# Reading a nanobody interface, substitution by substitution

Our target is a DUF2087 domain-containing protein from an unclassified Micromonospora, possibly just one domain of it. We start from a 117-residue nanobody that has no reliable modelled position on the target.

Target sequence: MTRYLAADPIVNYHGTLTAWHGMFRVTNNYGTRLALRDPWGNRITCRAGSATVVDMPRLTESRAEVLLLLWNRTVGRVPDTRTRNWLLDQKLIEAVEDRDGFYRLTRLGVMAMDSVYRWHR

Starting nanobody: QVQLVESGGGLVQAGGSLRLSCAASGISIRLYTMAWYRQDPGKQRALVARISLLGSTSYDDSVKGRFTISRDNAKNTVHLQMNSLKPEDTAVYYCNAEDILTRENYWGQGTQVTVSS

Predicted complex (target, then binder):
């Protein structure tokens, strides 16, 4: 049986604060308004209609741990072939040009990691 | 230089409790899978308890319900709470840190636990 981690929703903010357009984790849902945070600590609040849910791949513990380690190390190897191939297929990691066998997070990979990491901090 | 230092071992009567501690330096344990192993004379080290980066735990069947592994990333320590101790729990206990990407392992020097009947 595969166990998936609980994850906060990820949304794409497209509201009137155009400098803030992009992906955020929903930290609080007040109904008509949302509190949002990104992995770098920026926080905004917005009308619920200013954000659209992003369909995120669900993570098992092993998948999330690899993303966390790559986040902290910028680049790294991923020895487990099944995990590596899944992360590549979901576009959560990418190969590093000119460094055979090394990977880094994509933007989507950063958001996937952030969606699950907060409750383990 | 990476160093894991165990403490809290000793002699205790059957039914008693001990709390083992592992203080790490030279690494941040938040990035490692931490574990406790035991070693009996003439045998290879055997896994007792493991705690992942995200806090998921697993235990050898012989200690489930009696032992609890925990981590305190802020203090850079790992603990093994050992309750309802039995004479067969007597062994040298080792702290282990594993990097799941490189597969490097770091070990402490061990702490003796002796449970008398």
């Amino acid at each position: 049986m595969t166990r998936y981690l609980a994850a906060d929703p990820i949304v794409n903010y497209h509201g009137t604060l155009t400098a803030w357009h992009g992906m955020f984790r929903v930290t609080n849902n007040y109904g008509t308004r949302l509190a949002l945070r990104d992995p770098w600590g920026n926080r905004i609040t917005c009308r619920a209609g200013s954000a659209t849910v992003v369909d995120m791949p669900r993570l098992t513990e092993s998948r999330a741990e690899v993303l966390l380690l790559l986040w902290n190390r910028t680049v790294g190897r991923v020895p487990d072939t099944r995990t590596r191939n899944w992360l590549l297929d979901q576009k959560l990691i990418e190969a590093v040009e000119d460094r055979d066998g090394f990977y880094r997070l994509t933007r989507l990979g950063v958001m996937a990691m952030d969606s699950v990491y907060r409750w383990h901090r | 230089q990476v160093q894991l230092v165990e403490s809290g071992g000793g002699l205790v009567q059957a039914g008693g409790s001990l709390r083992l501690s592992c203080a790490a330096s030279g690494i941040s344990i938040r990035l490692y899978t931490m574990a406790w192993y035991r070693q009996d004379p003439g045998k290879q080290r055997a896994l007792v308890a493991r705690i992942s980066l995200l806090g998921s735990t697993s235990y050898d069947d012989s200690v489930k319900g009696r032992f609890t592994i925990s981590r305190d990333n802020a203090k850079n320590t790992v603990h093994l709470q050992m309750n309802s101790l039995k004479p067969e729990d007597t062994a040298v206990y080792y702290c282990n840190a594993e990097d799941i990407l490189t597969r490097e392992n770091y070990w402490g020097q061990g702490t003796q636990v002796t449970v008398s009947s």

All structures and binding effects here are computed estimates that only experiments could confirm. Residues are numbered sequentially along each chain, without an antibody numbering scheme. Every substitution is made in the nanobody, and each variant is compared with its parent, the best design so far.

## Positions in CDR3 and CDR2

Q: Could you say whether R to E at position 103 favours binding?

A: Yes, it is predicted to. The nanobody now settles into a defined pose, with E103 of CDR3 against the target's loop residue P79. Removing a positive charge may suit a surface bearing target R73 and R77, though the start offers no pose for comparison. This variant becomes the parent.

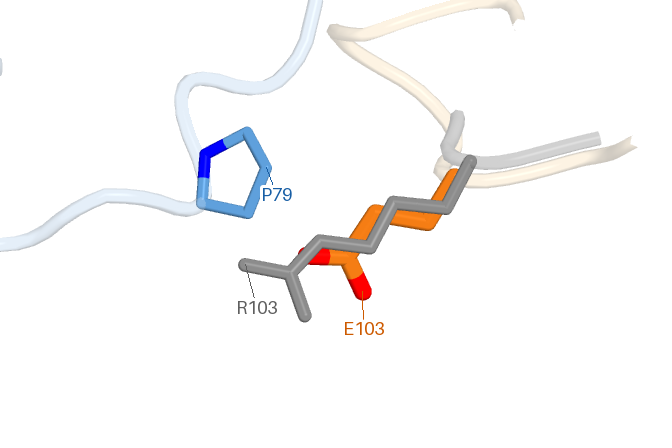
R to E at position 103 beside target P79, with the old side chain gray, the new one orange and target residues blue. In every panel, a dashed line is a polar contact in that particular model; the description keeps to bonds found in a majority of the models.

Q: Could S to Y at position 52 weaken the interaction?

A: Yes, the model suggests so. In CDR2, S52 hydrogen-bonds to the target's E61 and E65, whereas the tyrosine variant finds no dependable pose. A rigid ring may fit poorly against these acids. We keep serine.

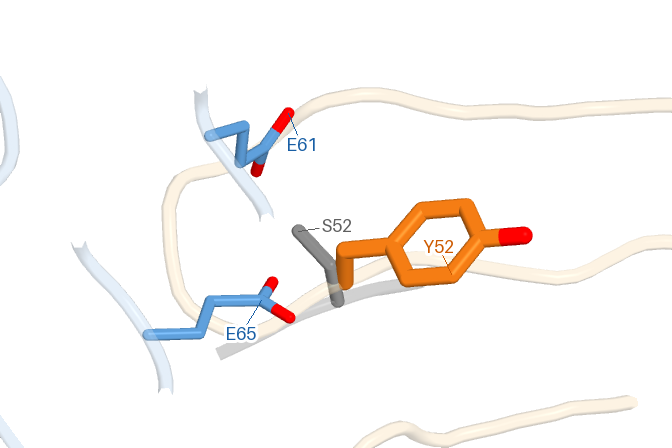
S to Y at position 52, with target E61 and E65.

Q: Is N to H at position 105 bad news for binding?

A: No, predicted binding rises. Neither side chain at this CDR3 position touches the target consistently, so the contacts do not explain the gain. H105 is carried forward.

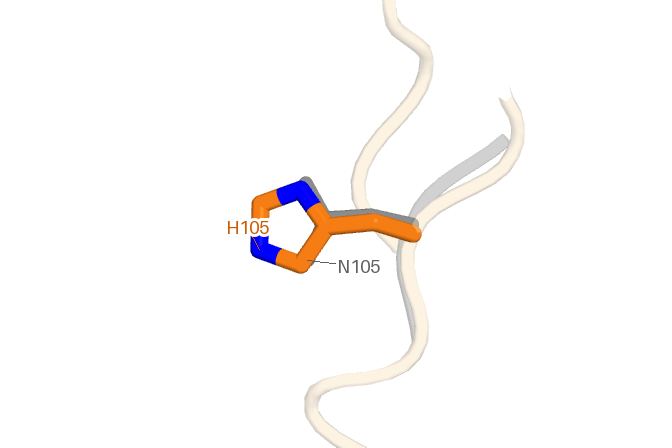
N to H at position 105, with no target residue near enough to draw.

Q: What should we expect from D to E at position 99?

A: Diminished binding is predicted. D99 in CDR3 forms a salt bridge, a pairing of opposite charges, with target R73. Glutamate keeps the bridge and also rests against that arginine, but its extra length may strain the fit. D99 stays.

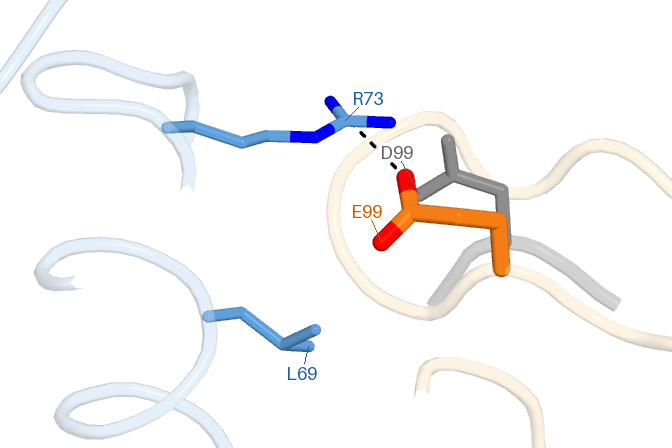
D to E at position 99, with target L69 and R73.

## Loop contacts on the target's helical surface

Q: Would L to S at position 31, with E to K at position 103, tighten or loosen the grip?

A: The prediction is a much looser grip. In the parent, L31 of CDR1 lies against target L69 and N72, and E103 meets target P79; the variant has no settled pose. Lost hydrophobic surface or reversed charge could be responsible, and we adopt neither substitution.

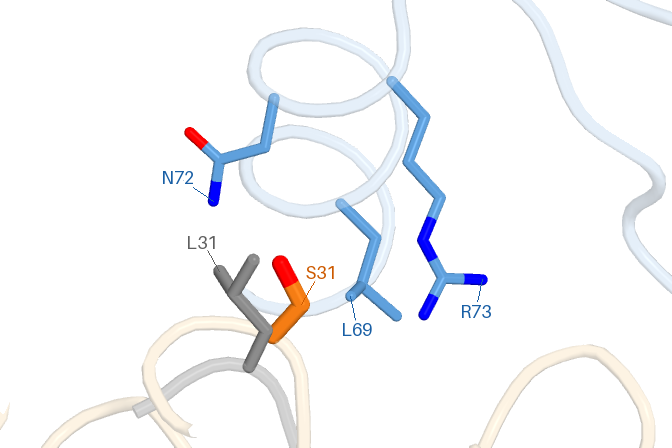
L to S at position 31, with target L69, N72 and R73.

Q: Does the variant with S to A at position 52 and L to Y at position 54 bind less well than its parent?

A: Yes, far less well in the model. A52 lacks serine's hydroxyl and only grazes target E61 and E65. L54 lies against those same acids, while Y54 also reaches target L5, A64, W119 and H120 and makes a backbone hydrogen bond to E61. Nanobody G55 and S56 gain hydrogen bonds to that glutamate too. A broader interface need not be a better one, though we cannot divide the blame. The parent stands.

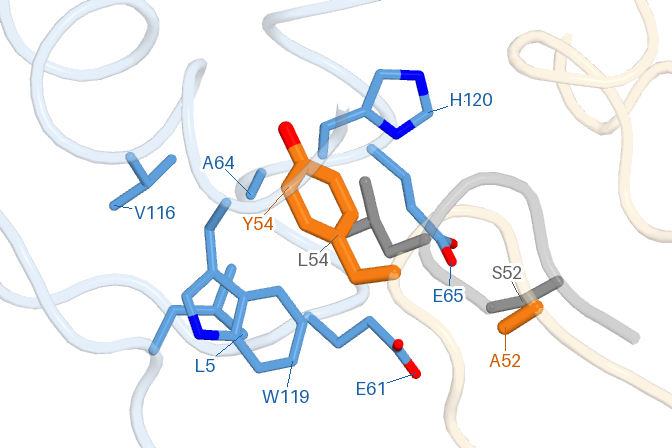
L to Y at position 54 and S to A at position 52, with target residues including E61, E65, W119 and H120.

Q: Is T in place of I at position 100 a favourable substitution?

A: No, it is predicted to be strongly unfavourable. I100 in CDR3 nestles against target L69, and with threonine the pose becomes uncertain. A smaller, more polar side chain probably makes a poor partner for leucine. I100 stays.

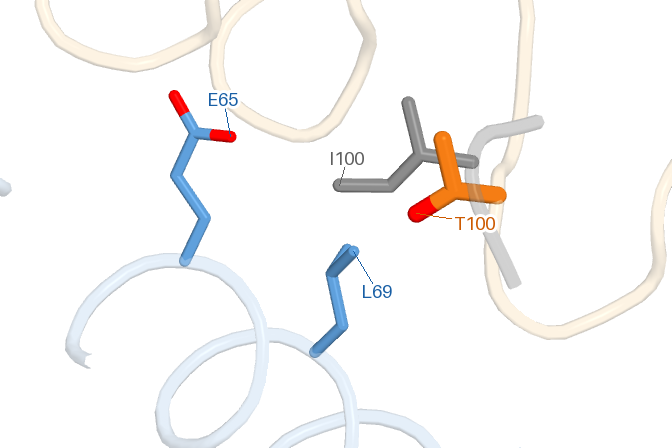
I to T at position 100, with target E65 and L69.

Q: Could I to Y at position 100 weaken the interaction?

A: Yes, a large loss is expected. The isoleucine contact with target L69 again gives way to an unresolved pose. Since a larger residue fares badly too, shape probably matters alongside hydrophobicity. We retain isoleucine.

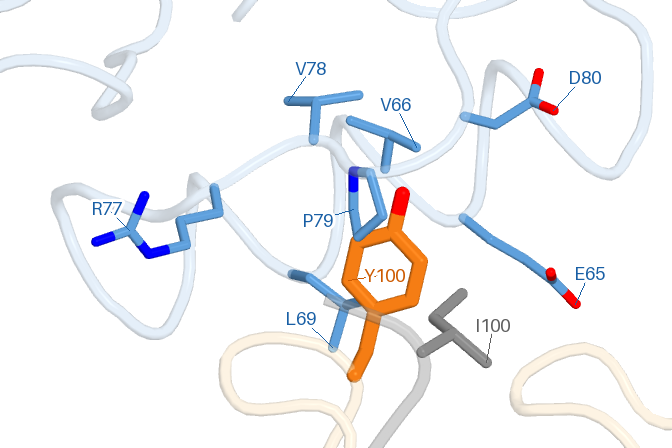
I to Y at position 100, with target residues including V66, L69 and P79.

Q: Is D to I at position 99 bad news?

A: Yes, predicted binding suffers badly. Isoleucine cannot reproduce aspartate's salt bridge to target R73, and no convincing pose emerges. The charge pair may help anchor CDR3, and we keep it.

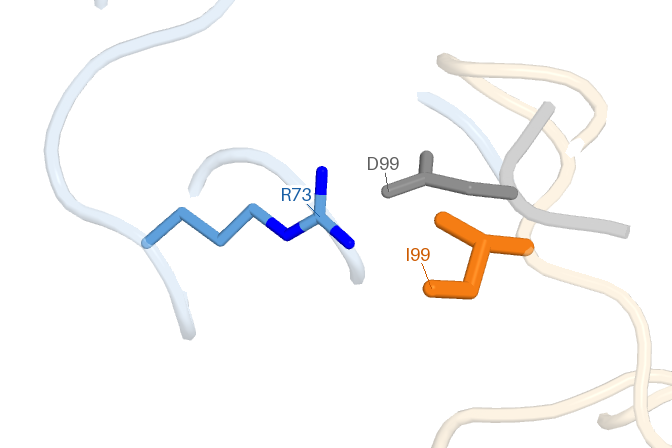
D to I at position 99, with target R73.

## Around target E61, E65 and L69

Q: What is the expected outcome of T to V at position 33 together with S to R at position 52?

A: Greatly improved binding is predicted. Where S52 offers hydrogen bonds, R52 lies along target E61 and E65 and forms a salt bridge with E65. Nanobody S56 gains a hydrogen bond to target E61, and I100 now touches target E65, although L53 loses its backbone hydrogen bond to that residue.

Position 33, in CDR1, makes no lasting target contact before or after. A flexible, positive side chain beside acids is an appealing explanation, but no variant separates the substitutions. Both enter the new parent.

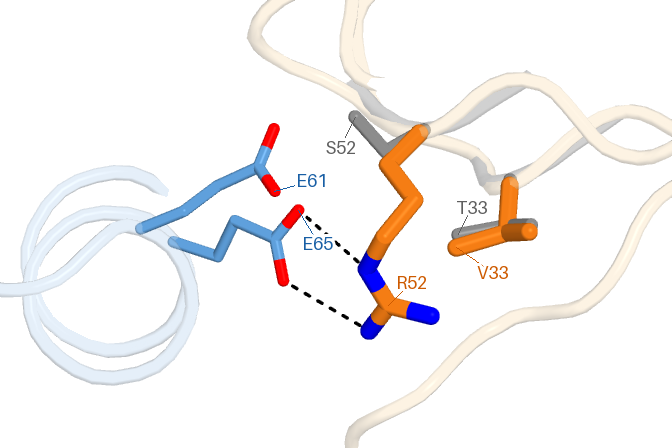
S to R at position 52 and T to V at position 33, with target E61 and E65.

Q: Would L to R at position 53 tighten or loosen the grip?

A: It is expected to loosen it sharply. L53 in CDR2 sits against target E65 and L69, while the arginine variant cannot be placed with confidence. Despite the nearby acid, this spot seems to need nonpolar packing. L53 stays.

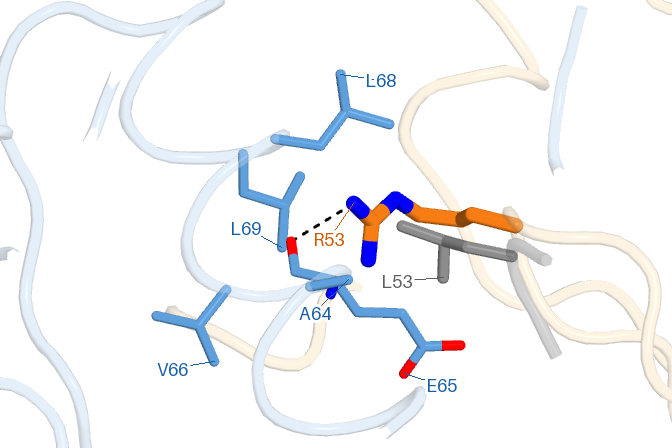
L to R at position 53, with target residues including E65, L68 and L69.

Q: Does the variant with L to Q at position 54 bind less well than its parent?

A: Yes, much less well by prediction. In this parent, L54 touches target E61, W119 and H120. Q54 keeps E61 but trades the others for target Y117. Leucine's compact, nonpolar shape may suit those rings better, so we keep it.

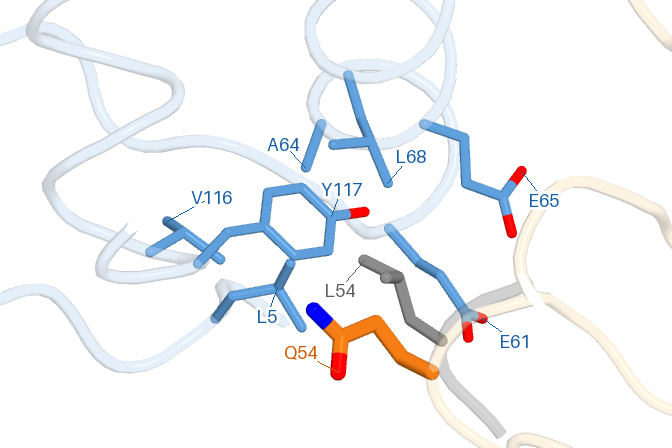
L to Q at position 54, with target residues including E61 and Y117.

Q: Would you call I to A at position 100 favourable?

A: No, the model finds it highly unfavourable. I100 presses against target E65 and L69, whereas alanine scarcely reaches L69, and nanobody E103 also loses target P79. Isoleucine may help seat the whole loop, and it stays.

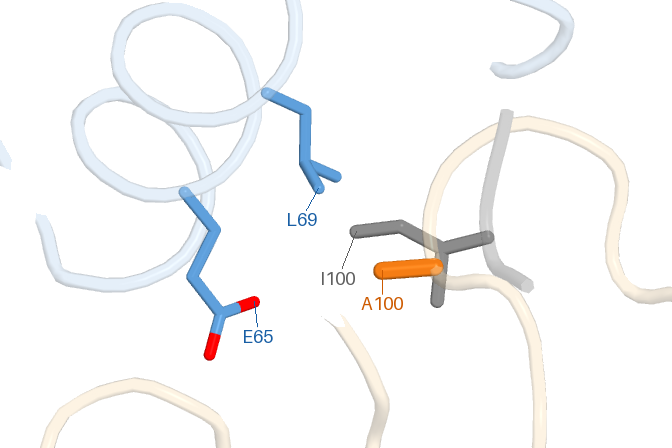
I to A at position 100, with target E65 and L69.

## The polar contacts and their neighbours

Q: Could R to V at position 52, with D to S at position 99, weaken the interaction?

A: Yes, severely, according to the prediction. Neither replacement is charged, so the salt bridges to target E65 and R73 cannot form, and the pose is undetermined. We cannot apportion the loss, and the parent is unchanged.

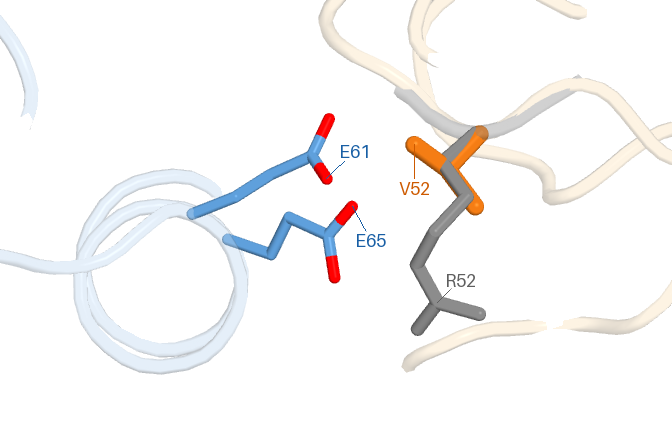
R to V at position 52, with the variant laid onto the parent's pose beside target E61 and E65.

Q: Is D to Q at position 99, with L to M at position 101, bad news?

A: Yes, predicted binding falls steeply. Q99 touches target R73 but forms no salt bridge. In CDR3, L101 lies against target V66, L69 and L70, while M101 exchanges V66 for G76. Lost charge pairing or shifted packing could each contribute; neither substitution is kept.

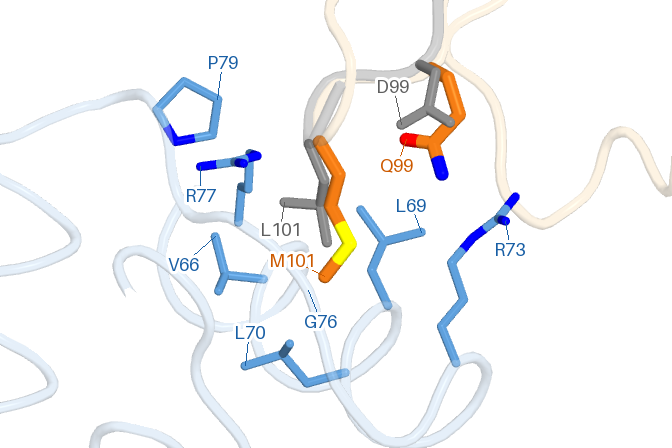
L to M at position 101 and D to Q at position 99, with target residues including V66, L69, L70 and R73.

Q: What should we expect from S to T at position 56?

A: Predicted binding is about the same. S56 in CDR2 hydrogen-bonds to target E61 through backbone and side chain. T56 loses the backbone bond but keeps the other, which may be enough. With no clear gain, serine stays.

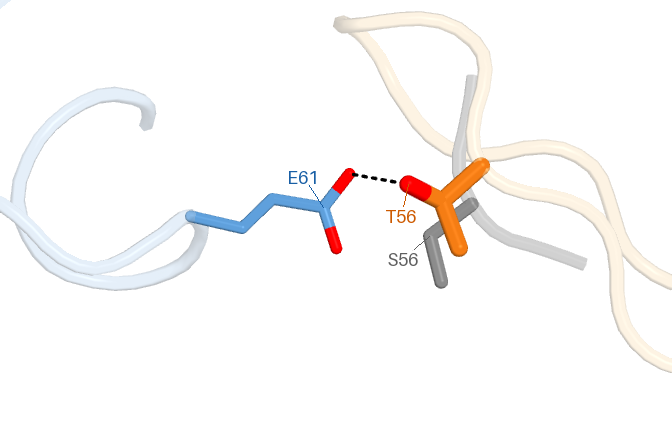
S to T at position 56, with target E61.

Q: Would L to I at position 31 tighten or loosen the grip?

A: Loosen it, the model suggests. Both side chains touch target L69 and N72, but neighbouring nanobody R30 loses its hydrogen bond to N72. Branching closer to the backbone may nudge CDR1 out of place. L31 stays.

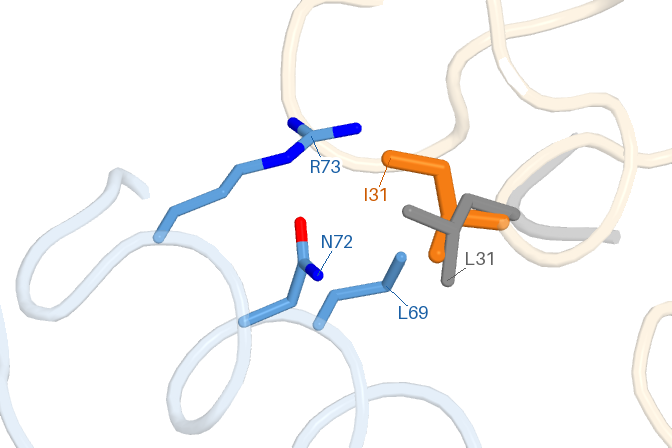
L to I at position 31, with target L69, N72 and R73.

Q: Does the variant with R to G at position 52 and D to L at position 99 bind less well than its parent?

A: Yes, it is predicted to bind far less well. The side chains that pair with target E65 and R73 are both gone, and no credible pose appears. This fits a role for charge pairing without isolating either position. The parent stands.

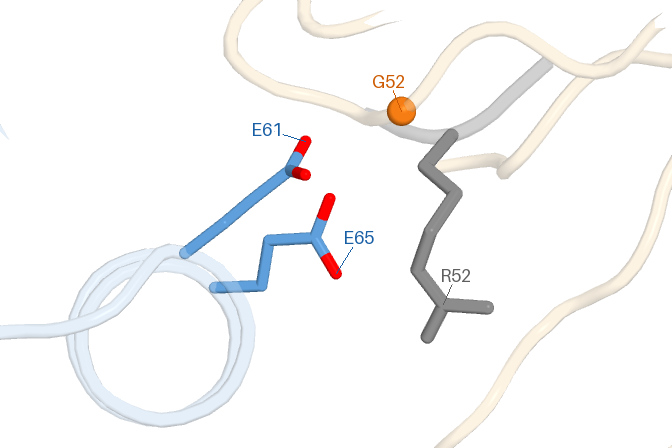
R to G at position 52, with target E61 and E65.

## What this target wants

The best design carries T to V at position 33, S to R at position 52, R to E at position 103 and N to H at position 105. It has a confidently modelled interface and is predicted to bind far better than the start.

Final nanobody: QVQLVESGGGLVQAGGSLRLSCAASGISIRLYVMAWYRQDPGKQRALVARIRLLGSTSYDDSVKGRFTISRDNAKNTVHLQMNSLKPEDTAVYYCNAEDILTEEHYWGQGTQVTVSS

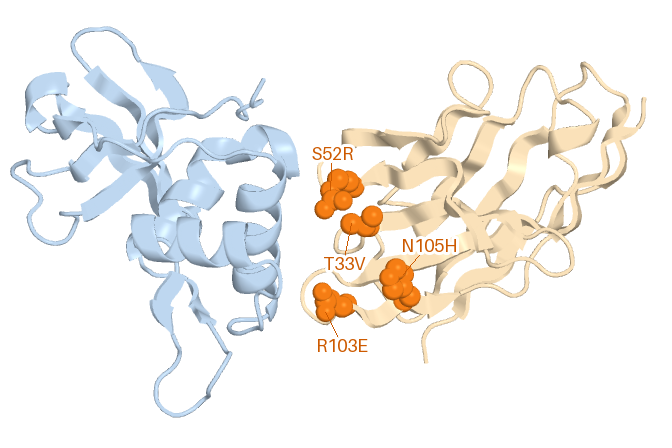
The final complex, with the target pale blue, the nanobody pale orange and side chains differing from the start as orange spheres.

The predictions favour aliphatic side chains gathered around target L69: nanobody L31, L53, I100 and L101, with L54 reaching target W119 and H120. Around this patch they favour matched charges, with short, acidic D99 facing target R73 and long, basic R52 facing target E65, although R52's benefit is seen only together with V33.

At the edges, a small hydroxyl side chain at position 56 suits target E61, nanobody R30 hydrogen-bonds to target N72, and E103 rests on target P79. H105 is favoured for reasons the contacts leave open.

The predictions argue against lengthening or neutralising D99, placing tyrosine at position 52, putting polar residues at 53 or 54, and shrinking or enlarging I100. Even isoleucine for leucine at position 31 carries a predicted cost, so this surface appears to want the right shape as well as the right chemistry.